The target is a DUF1902 domain-containing protein from Burkholderiales.

Target sequence: MTDGDDDDDGDVAHADDSVPDIIESPLSQQVTRHGVTVRIEIYGDSHDRWILEVVDAENASHVWEEHFETDQQALDEALRALDEEPLEFFGRITQQPLN

Starting nanobody, numbered sequentially along the chain: EVQLVESGGGLVQPGGSLRLSCAASGFTFSFSIMSWVRQAPGKGLEWIGRINPLGRTNYNPSLKSLVTISRDNSKNTLYLQMNSLRAEDTATYYCATGWGGTIRRGGLDYWGQGTTVTVSS

Co-folded model of the target and the binder:
Amino acid sequence: MTDGDDDDDGDVAHADDSVPDIIESPLSQQVTRHGVTVRIEIYGDSHDRWILEVVDAENASHVWEEHFETDQQALDEALRALDEEPLEFFGRITQQPLN
Amino acid sequence: EVQLVESGGGLVQPGGSLRLSCAASGFTFSFSIMSWVRQAPGKGLEWIGRINPLGRTNYNPSLKSLVTISRDNSKNTLYLQMNSLRAEDTATYYCATGWGGTIRRGGLDYWGQGTTVTVSS
């Protein structure tokens, strides 16, 4: 926080309520599932609004629009998607049998 | 209404540096994931990188050494710093964001009009 310009526009009382602090969940982690390695990044307001982002092996971000009430729910969804959705959605995957 | 307006493009000499800006309005910028994308003349879109609300950046590996993405949440502004520019970096540069649906590759639903960078002697 650099306060070189102290005109107090940032001290309006409602600003803190409308722009919650963003923190990273300790559940953020790198996982490898079915030969695909991703970073699961979970962040939000630490109360009831968590964002799930999965960064794949090609550094692309996959962001869920739904917010989660808990960071554990976000982690559970990331793991479900890695187990149940087509793995090519999460980066470099060879699907030789399907040609 | 979501609006993204890029600026700072122009003519620059090879080896030079340039900082692009993206002014954002109509959404909660501090809670957003913001991206830069470029398109060289006659070529497809090339993703440059993204910055998340924590300030953590991910870059296209081929561009990682040439670019830095930053944000100033107090000014609702996204930045792209480019260094050691070459002729192949000539392109239109766009900022973009997405917030709808289950998004598989960054979900860039909203785009600015772009700002043109030309690298030429």

Binding has not been measured, and every structure and outcome here is a computed prediction.

The F31R, T102I variant is predicted to bind the target worse than the starting design, which is the first incumbent. The binder's Phe31, in CDR1, rests against target Ile22, Arg49 and Ile51, while Thr102 in CDR3 only grazes the surface. The variant has no reliable pose, but arginine plausibly suits this site poorly, bringing a positive charge toward two hydrophobic side chains and another arginine.

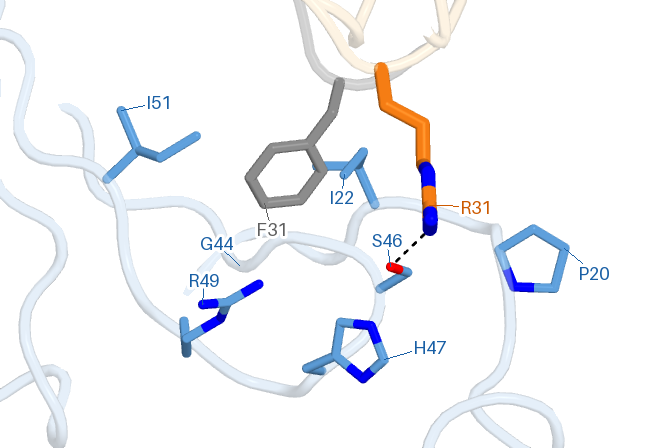
F31R near target Ile22, Arg49 and Ile51, with the old side chain gray, the new one orange and target residues blue. These views use one predicted model apiece and draw its polar contacts as dashes; the text goes by what most predictions agree on, which may be fewer bonds.

Binding is modelled for P53I with N58F, which hurts it. In the incumbent's CDR2, Pro53 lies against target Ile22 and Tyr43, and Asn58 against target Asn59. Both mutations add hydrophobic bulk, and losing proline may also loosen the loop, though there is no dependable pose to check this against.

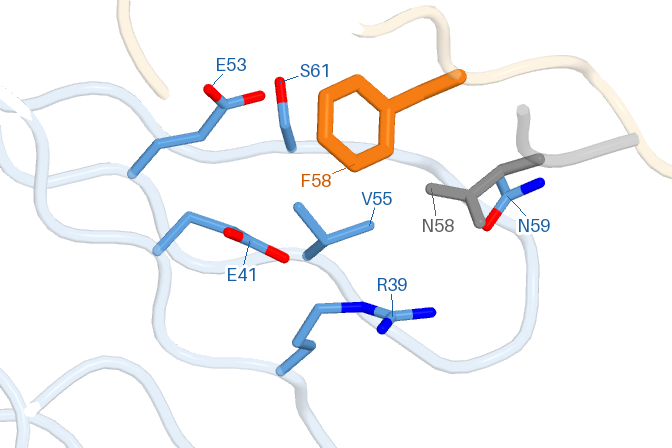
N58F beside target Arg39, Val55, Asn59 and Ser61.

The mutant carrying F31S, L54I and R105K is classed as affinity-reducing in the prediction, and its placement is uncertain. Serine removes the binder's ring at 31, while isoleucine reshapes a CDR2 side chain that fits against target Ile22, Ile23, Glu24 and Tyr43. Either seems a likelier cause than the conservative change to the binder's Arg105, which hardly reaches the target.

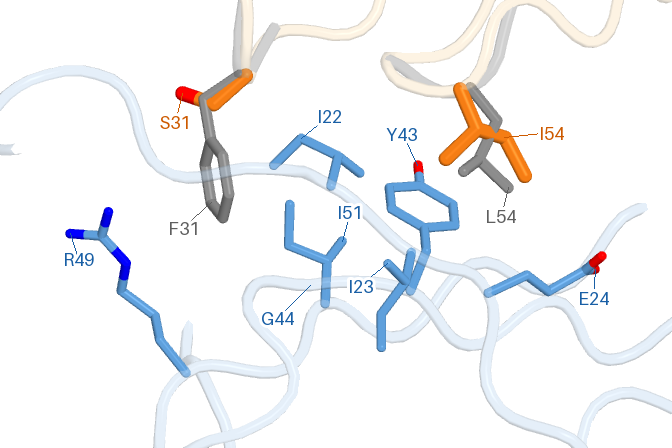
L54I and F31S laid onto the incumbent's pose, near target Ile22, Glu24, Tyr43 and Ile51.

For the N52S, I103Y, R104N variant, predicted affinity falls relative to the incumbent. The binder's Asn52 hydrogen-bonds to target Glu41, a reach that serine may be too short to make. In CDR3, Ile103 leans on target Val63 and Arg104 makes only glancing contact. No clear pose emerges to separate the three effects.

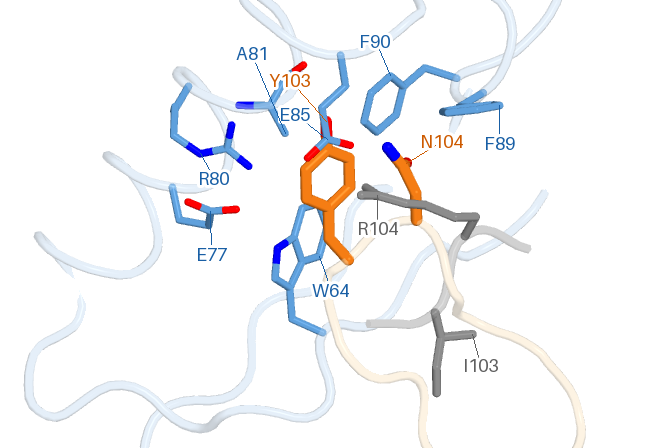
I103Y and R104N laid onto the incumbent's pose, near target Trp64, Arg80, Glu85 and Phe89.

In the presence of P53Y and R104Q, predicted binding appears diminished, and the complex is poorly defined. Tyrosine may be too large for the spot that the binder's Pro53 occupies beside target Ile22 and Tyr43. Glutamine also removes a positive charge from CDR3, which could matter against so acidic a target.

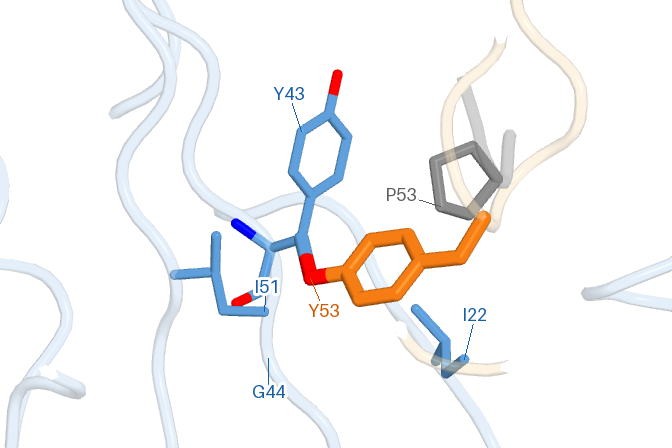
P53Y beside target Ile22, Tyr43 and Ile51.

The F31W, I33L variant is predicted to bind the target better and becomes the incumbent. The binder's Trp31 keeps the contacts with target Ile22, Arg49 and Ile51 and extends to Gly44, Asp45 and His67. Nearby in CDR1, Leu33 only brushes target Val63, where isoleucine had packed. The broader ring is a plausible source of the gain, but the pose also shifts and neither mutation is tested alone.

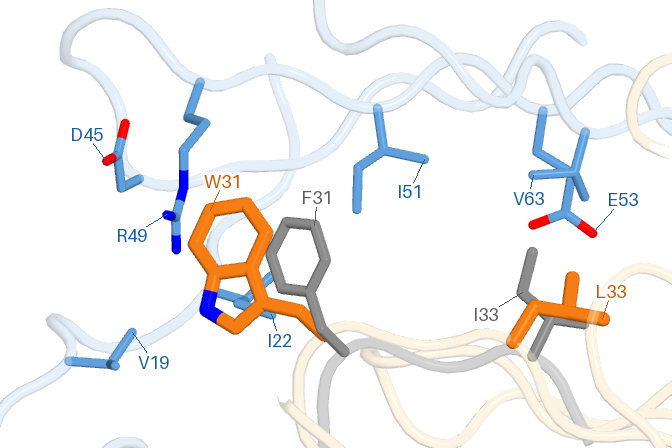
F31W and I33L with target Ile22, Asp45, Arg49, Ile51 and Val63.

Modelling L33F with G107N shows the pair hurting predicted binding. The binder's Phe33 presses on target Ile51, Glu53 and Val63, where leucine made only light contact, and Asn107 in CDR3 gives up a faint touch on target Glu65. Elsewhere, binder Pro53 loses target Ile22, and binder Arg50 moves away from target Arg39. The ring may gain its contacts at the expense of the neighboring fit.

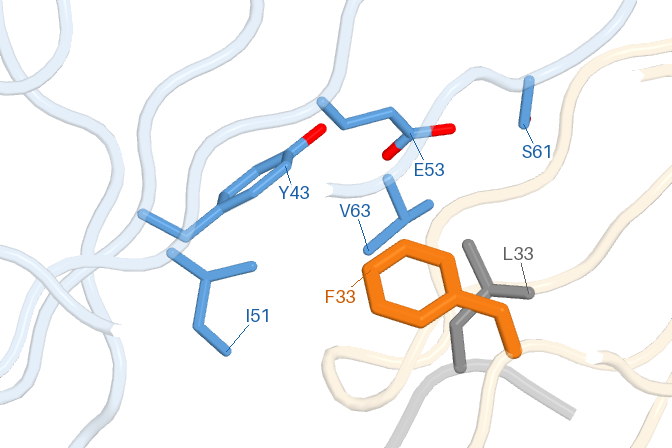
L33F among target Ile51, Glu53 and Val63.

The T102F, L108M mutant is classed as affinity-neutral in the prediction, so the incumbent stays. The binder's Thr102 has a backbone hydrogen bond to target Ser61 that Phe102 lacks, and neither residue at 108 holds a lasting contact. Binder Trp31 also loses target His67, suggesting that these two interactions are dispensable or somehow compensated.

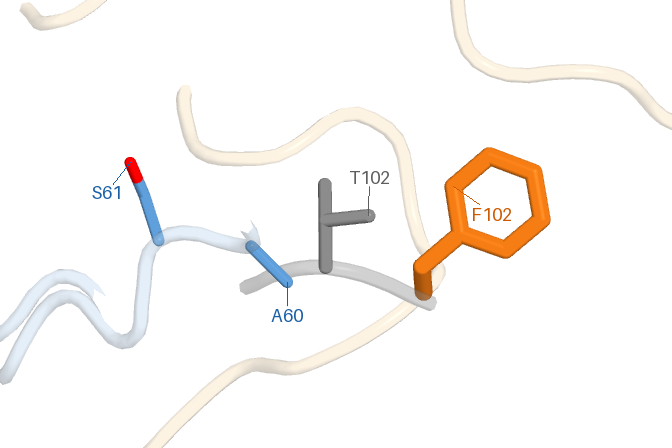
T102F near target Ala60 and Ser61.

For the N52F, Y59L, T102M variant, computed affinity falls sharply, and no trustworthy pose remains. The binder's Asn52 hydrogen-bonds to target Glu41 and Glu53 in the incumbent, and phenylalanine can satisfy neither carboxylate. That is the likeliest cost, although binder Tyr59 and Thr102 take part in backbone hydrogen bonds with target Asn59 and Ser61 that could also be disturbed.

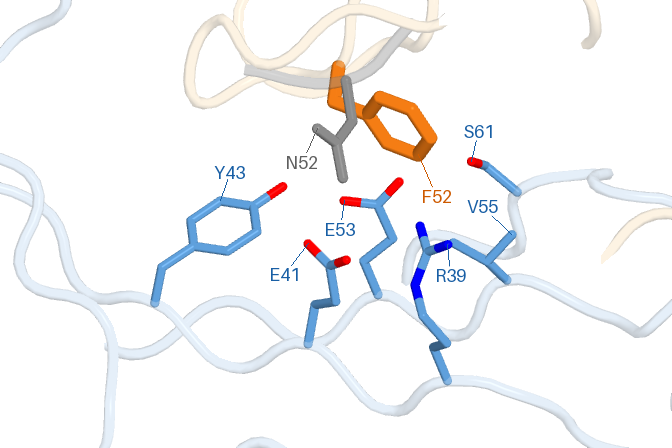
N52F among target Glu41, Tyr43 and Glu53.

With W31R, T102G and R104Y present, predicted binding appears greatly diminished. The mutations replace the binder's broad CDR1 ring with a charged chain, add flexibility where CDR3 pairs with target Ser61, and change the residue resting on target His62. The variant cannot be placed reliably, so their individual effects are unknown.

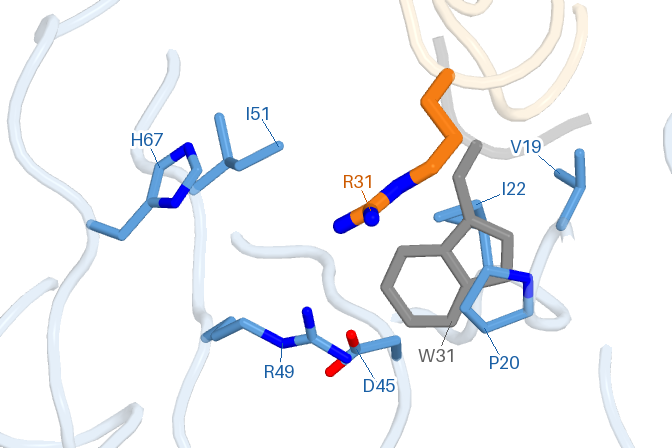
W31R near target Ile22, Asp45, Arg49, Ile51 and His67.

The W31R, G100L variant is predicted to bind the target far worse, again without a settled pose. The binder's Gly100 has no stable contact to lose, though leucine could restrict the shape of CDR3. Arginine at 31 has now accompanied a loss with three different sets of partners, which suggests that the patch around target Ile22 and Ile51 prefers a nonpolar ring.

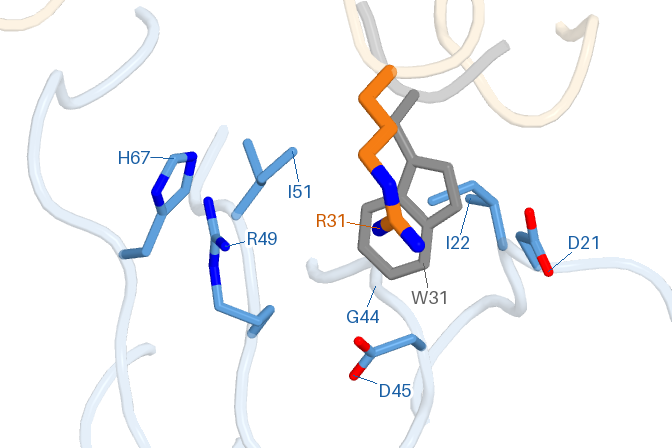
W31R beside target Ile22, Gly44, Arg49 and Ile51.

Binding is computed for F27Y, P53W and R104Q, which together hurt it badly and leave the pose unresolved. The binder's Phe27 makes no regular contact, whereas Arg104 lies on target His62 and Pro53 on target Ile22 and Tyr43. Putting the largest side chain in place of that compact proline seems the most disruptive step.

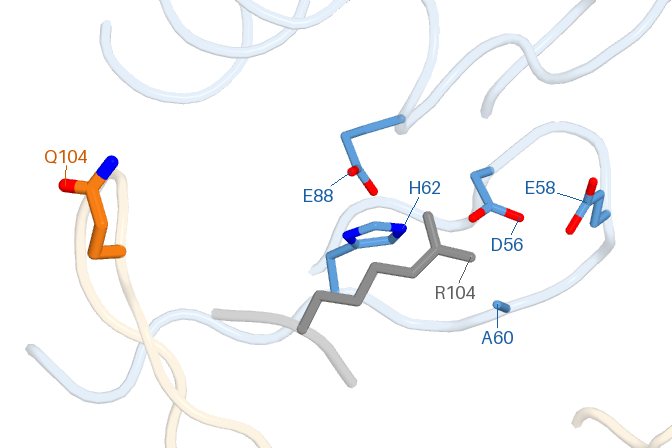
R104Q laid onto the incumbent's pose, near target Glu58, His62 and Glu88.

The prediction classes the S30N, P53L, G106Y mutant as affinity-reducing. The binder's Leu53 retains target Ile22 and Tyr43 and adds Ile51, in a shifted pose. Binder residue 30 still only skims target Ile22, and Tyr106 finds no steady partner. The contacts do not explain the loss, and proline may matter for loop shape as much as for packing.

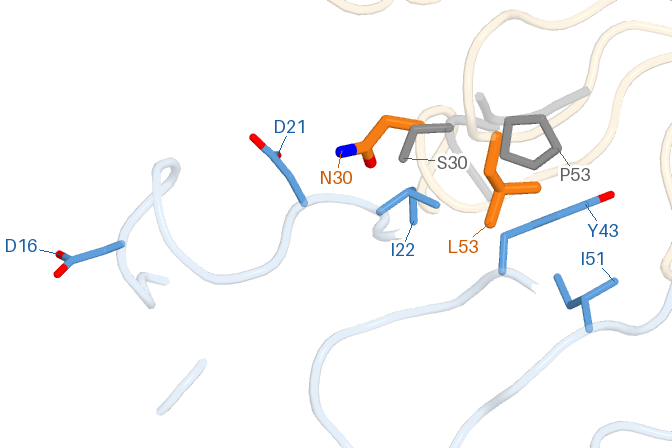
P53L and S30N with target Ile22, Tyr43 and Ile51.

For the S30G, P53M, G106Y variant, expected affinity falls steeply. The binder's Ser30 and Gly106 sit at the fringe of the interface, near target Ile22 and Glu65 respectively, so Pro53 is the only firmly packed residue changed. Glycine and methionine could make CDR1 and CDR2 more mobile, but there is no credible pose to confirm it.

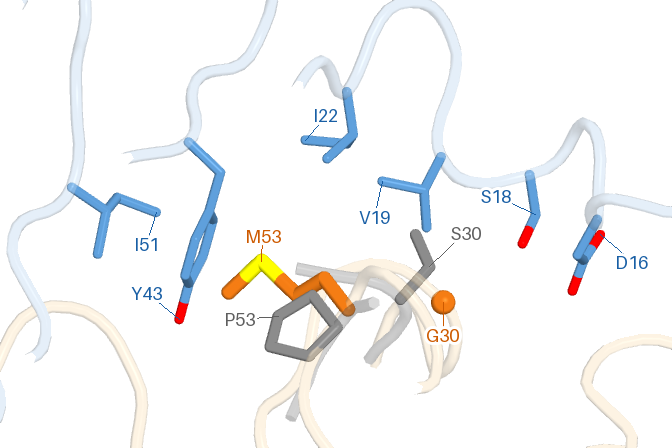
P53M and S30G near target Val19, Ile22, Tyr43 and Ile51.

In the presence of S30T, L54F and R104L, modelled binding appears much diminished, with no well-defined complex. A rigid ring may fit poorly where the binder's Leu54 nestles against target Ile22, Ile23, Glu24 and Tyr43. Replacing binder Arg104, which rests on target His62, could also contribute, while the change at 30 is small and peripheral.

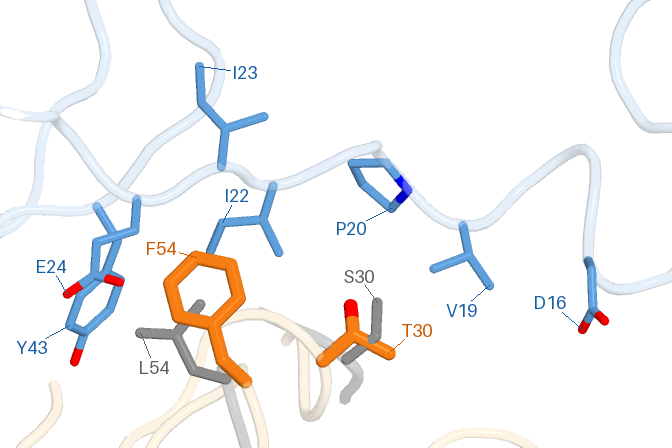
L54F and S30T near target Ile22, Ile23, Glu24 and Tyr43.

The W31F, W99D, L108T variant is predicted to bind the target far better, and all three mutations pass into the new incumbent. The restored binder Phe31 keeps tryptophan's contacts except target Gly44. Positions 99 and 108 in CDR3 have no steady contact before or after, yet the pose shifts. Binder Ser30 now meets target Pro20, and binder Ile103 meets target His62. Binder Arg50 gains a hydrogen bond to the backbone of target Asn59 but loses its salt bridges to Glu41 and Glu53, and binder Tyr59 loses its hydrogen bond.

These exchanges do not obviously account for so large a gain. One possibility is that smaller, polar residues at the two ends of CDR3 let the loop settle differently.

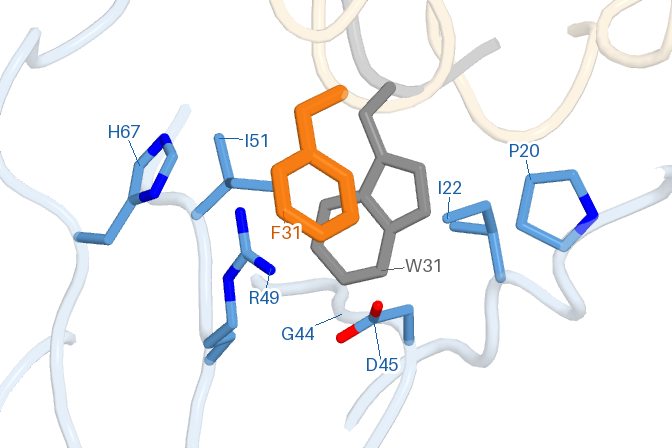
W31F among target Ile22, Asp45, Arg49, Ile51 and His67.

Binding is modelled for T28A with R104Y, which helps it, and this variant becomes the incumbent. The binder's Arg104 had formed a salt bridge with target Glu65. Tyr104 instead lies against target Trp64, Glu85 and Phe89, hydrogen-bonds to Arg80 and Glu85, and pairs its backbone with that of Val63. Binder Ile103 moves from target His62 to Val63 and Glu65, binder Leu33 leaves target Val63, and binder Phe31 trades target His67 for Gly44.

Since Ala28 in CDR1 only grazes target Arg49, tyrosine is the likelier cause, offering a ring to the aromatic residues and a hydroxyl to the charged ones. Its earlier appearance in a losing variant may reflect the accompanying W31R and T102G, or the different residues then at 99 and 108.

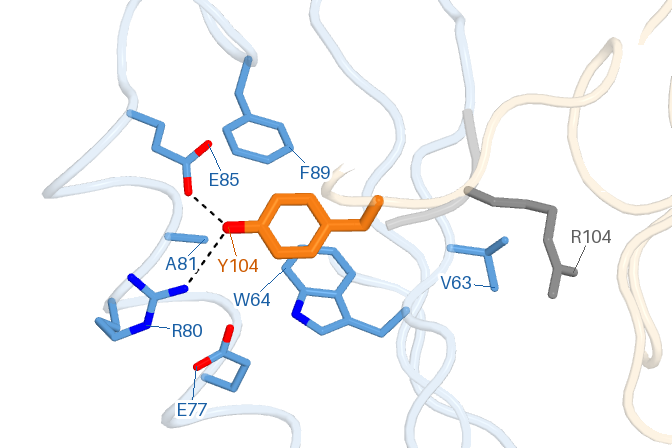
R104Y with target Val63, Trp64, Arg80, Glu85 and Phe89.

The L33Y, Y104L mutant is classed as strongly affinity-reducing in the prediction. The binder's Leu104 keeps only a faint touch on target Val63, losing the rest of tyrosine's network. Binder Tyr33 adds hydrogen bonds to target Glu53 and Ser61, and binder Arg105 picks up target Trp64 and Glu65. In CDR2, however, Arg50 and Asn52 lose hydrogen bonds to target Asn59 and Glu41, and Arg56 approaches the like charge of target Arg39. Both the lost ring at 104 and crowding at 33 may contribute.

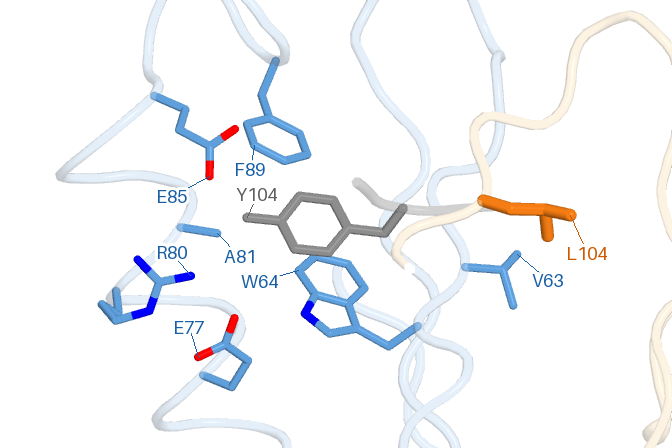
Y104L near target Val63, Trp64, Arg80, Glu85 and Phe89.

For the F31K, P53M, L54F variant, predicted affinity falls far below the incumbent's, and the pose becomes uncertain. The binder's Phe31, Pro53 and Leu54 all gather around target Ile22. Adding a charge at one position and bulk at the other two probably breaks up that hydrophobic cluster.

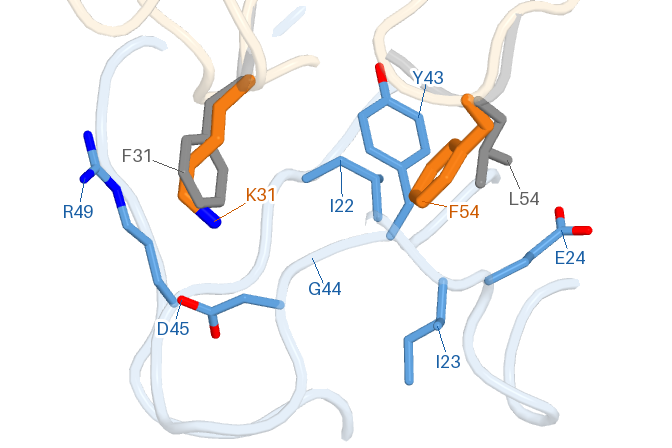
L54F and F31K laid onto the incumbent's pose, near target Ile22, Glu24, Tyr43 and Arg49.

The best design overall is the incumbent established by T28A and R104Y. It differs from the start by T28A, I33L, W99D, R104Y and L108T, and is predicted to bind far better, with a confidently modelled interface.

Final sequence: EVQLVESGGGLVQPGGSLRLSCAASGFAFSFSLMSWVRQAPGKGLEWIGRINPLGRTNYNPSLKSLVTISRDNSKNTLYLQMNSLRAEDTATYYCATGDGGTIYRGGTDYWGQGTTVTVSS

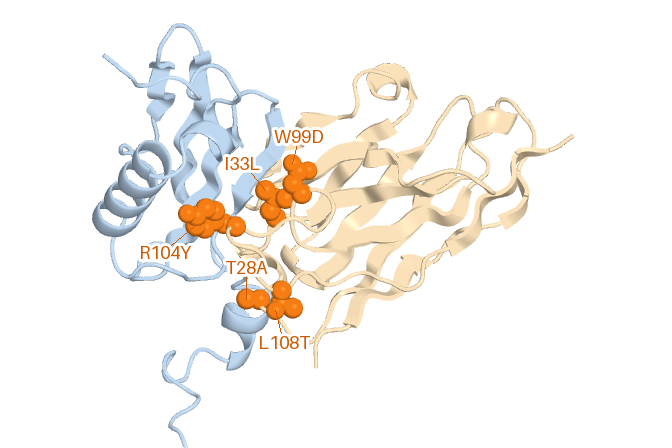
The final complex, with the target pale blue, the binder pale orange and side chains that differ from the start as orange spheres.

The predictions favor a binder that surrounds target Ile22 with an aromatic ring at 31, proline at 53 and leucine at 54. Beside that cluster, they favor polar CDR2 partners for the target's acidic residues: Asn52 hydrogen-bonding to target Glu41 and Glu53, and Arg56 forming salt bridges with target Glu24 and Glu41. Binder Arg50 and Asn58 add hydrogen bonds to target Asn59.

In CDR3, the favored arrangement puts Ile103 against target Val63 and Glu65, Tyr104 among target Trp64, Arg80, Glu85 and Phe89, and Arg105 in a salt bridge with target Glu85. Binder Asp99 and Thr108 are best kept together, since their effects are not separated; in the final model, Asp99 hydrogen-bonds to the backbone of target Ser61.

The predictions disfavor variants with arginine, lysine or serine at binder position 31, an aromatic ring at 33, leucine at 104, or any of the tested replacements for Asn52, Pro53 and Leu54. Each of these preferences is inferred from combined mutations. Extra contacts alone are a poor guide, as larger residues at 33 and 53 touch more of the target in variants predicted to bind worse.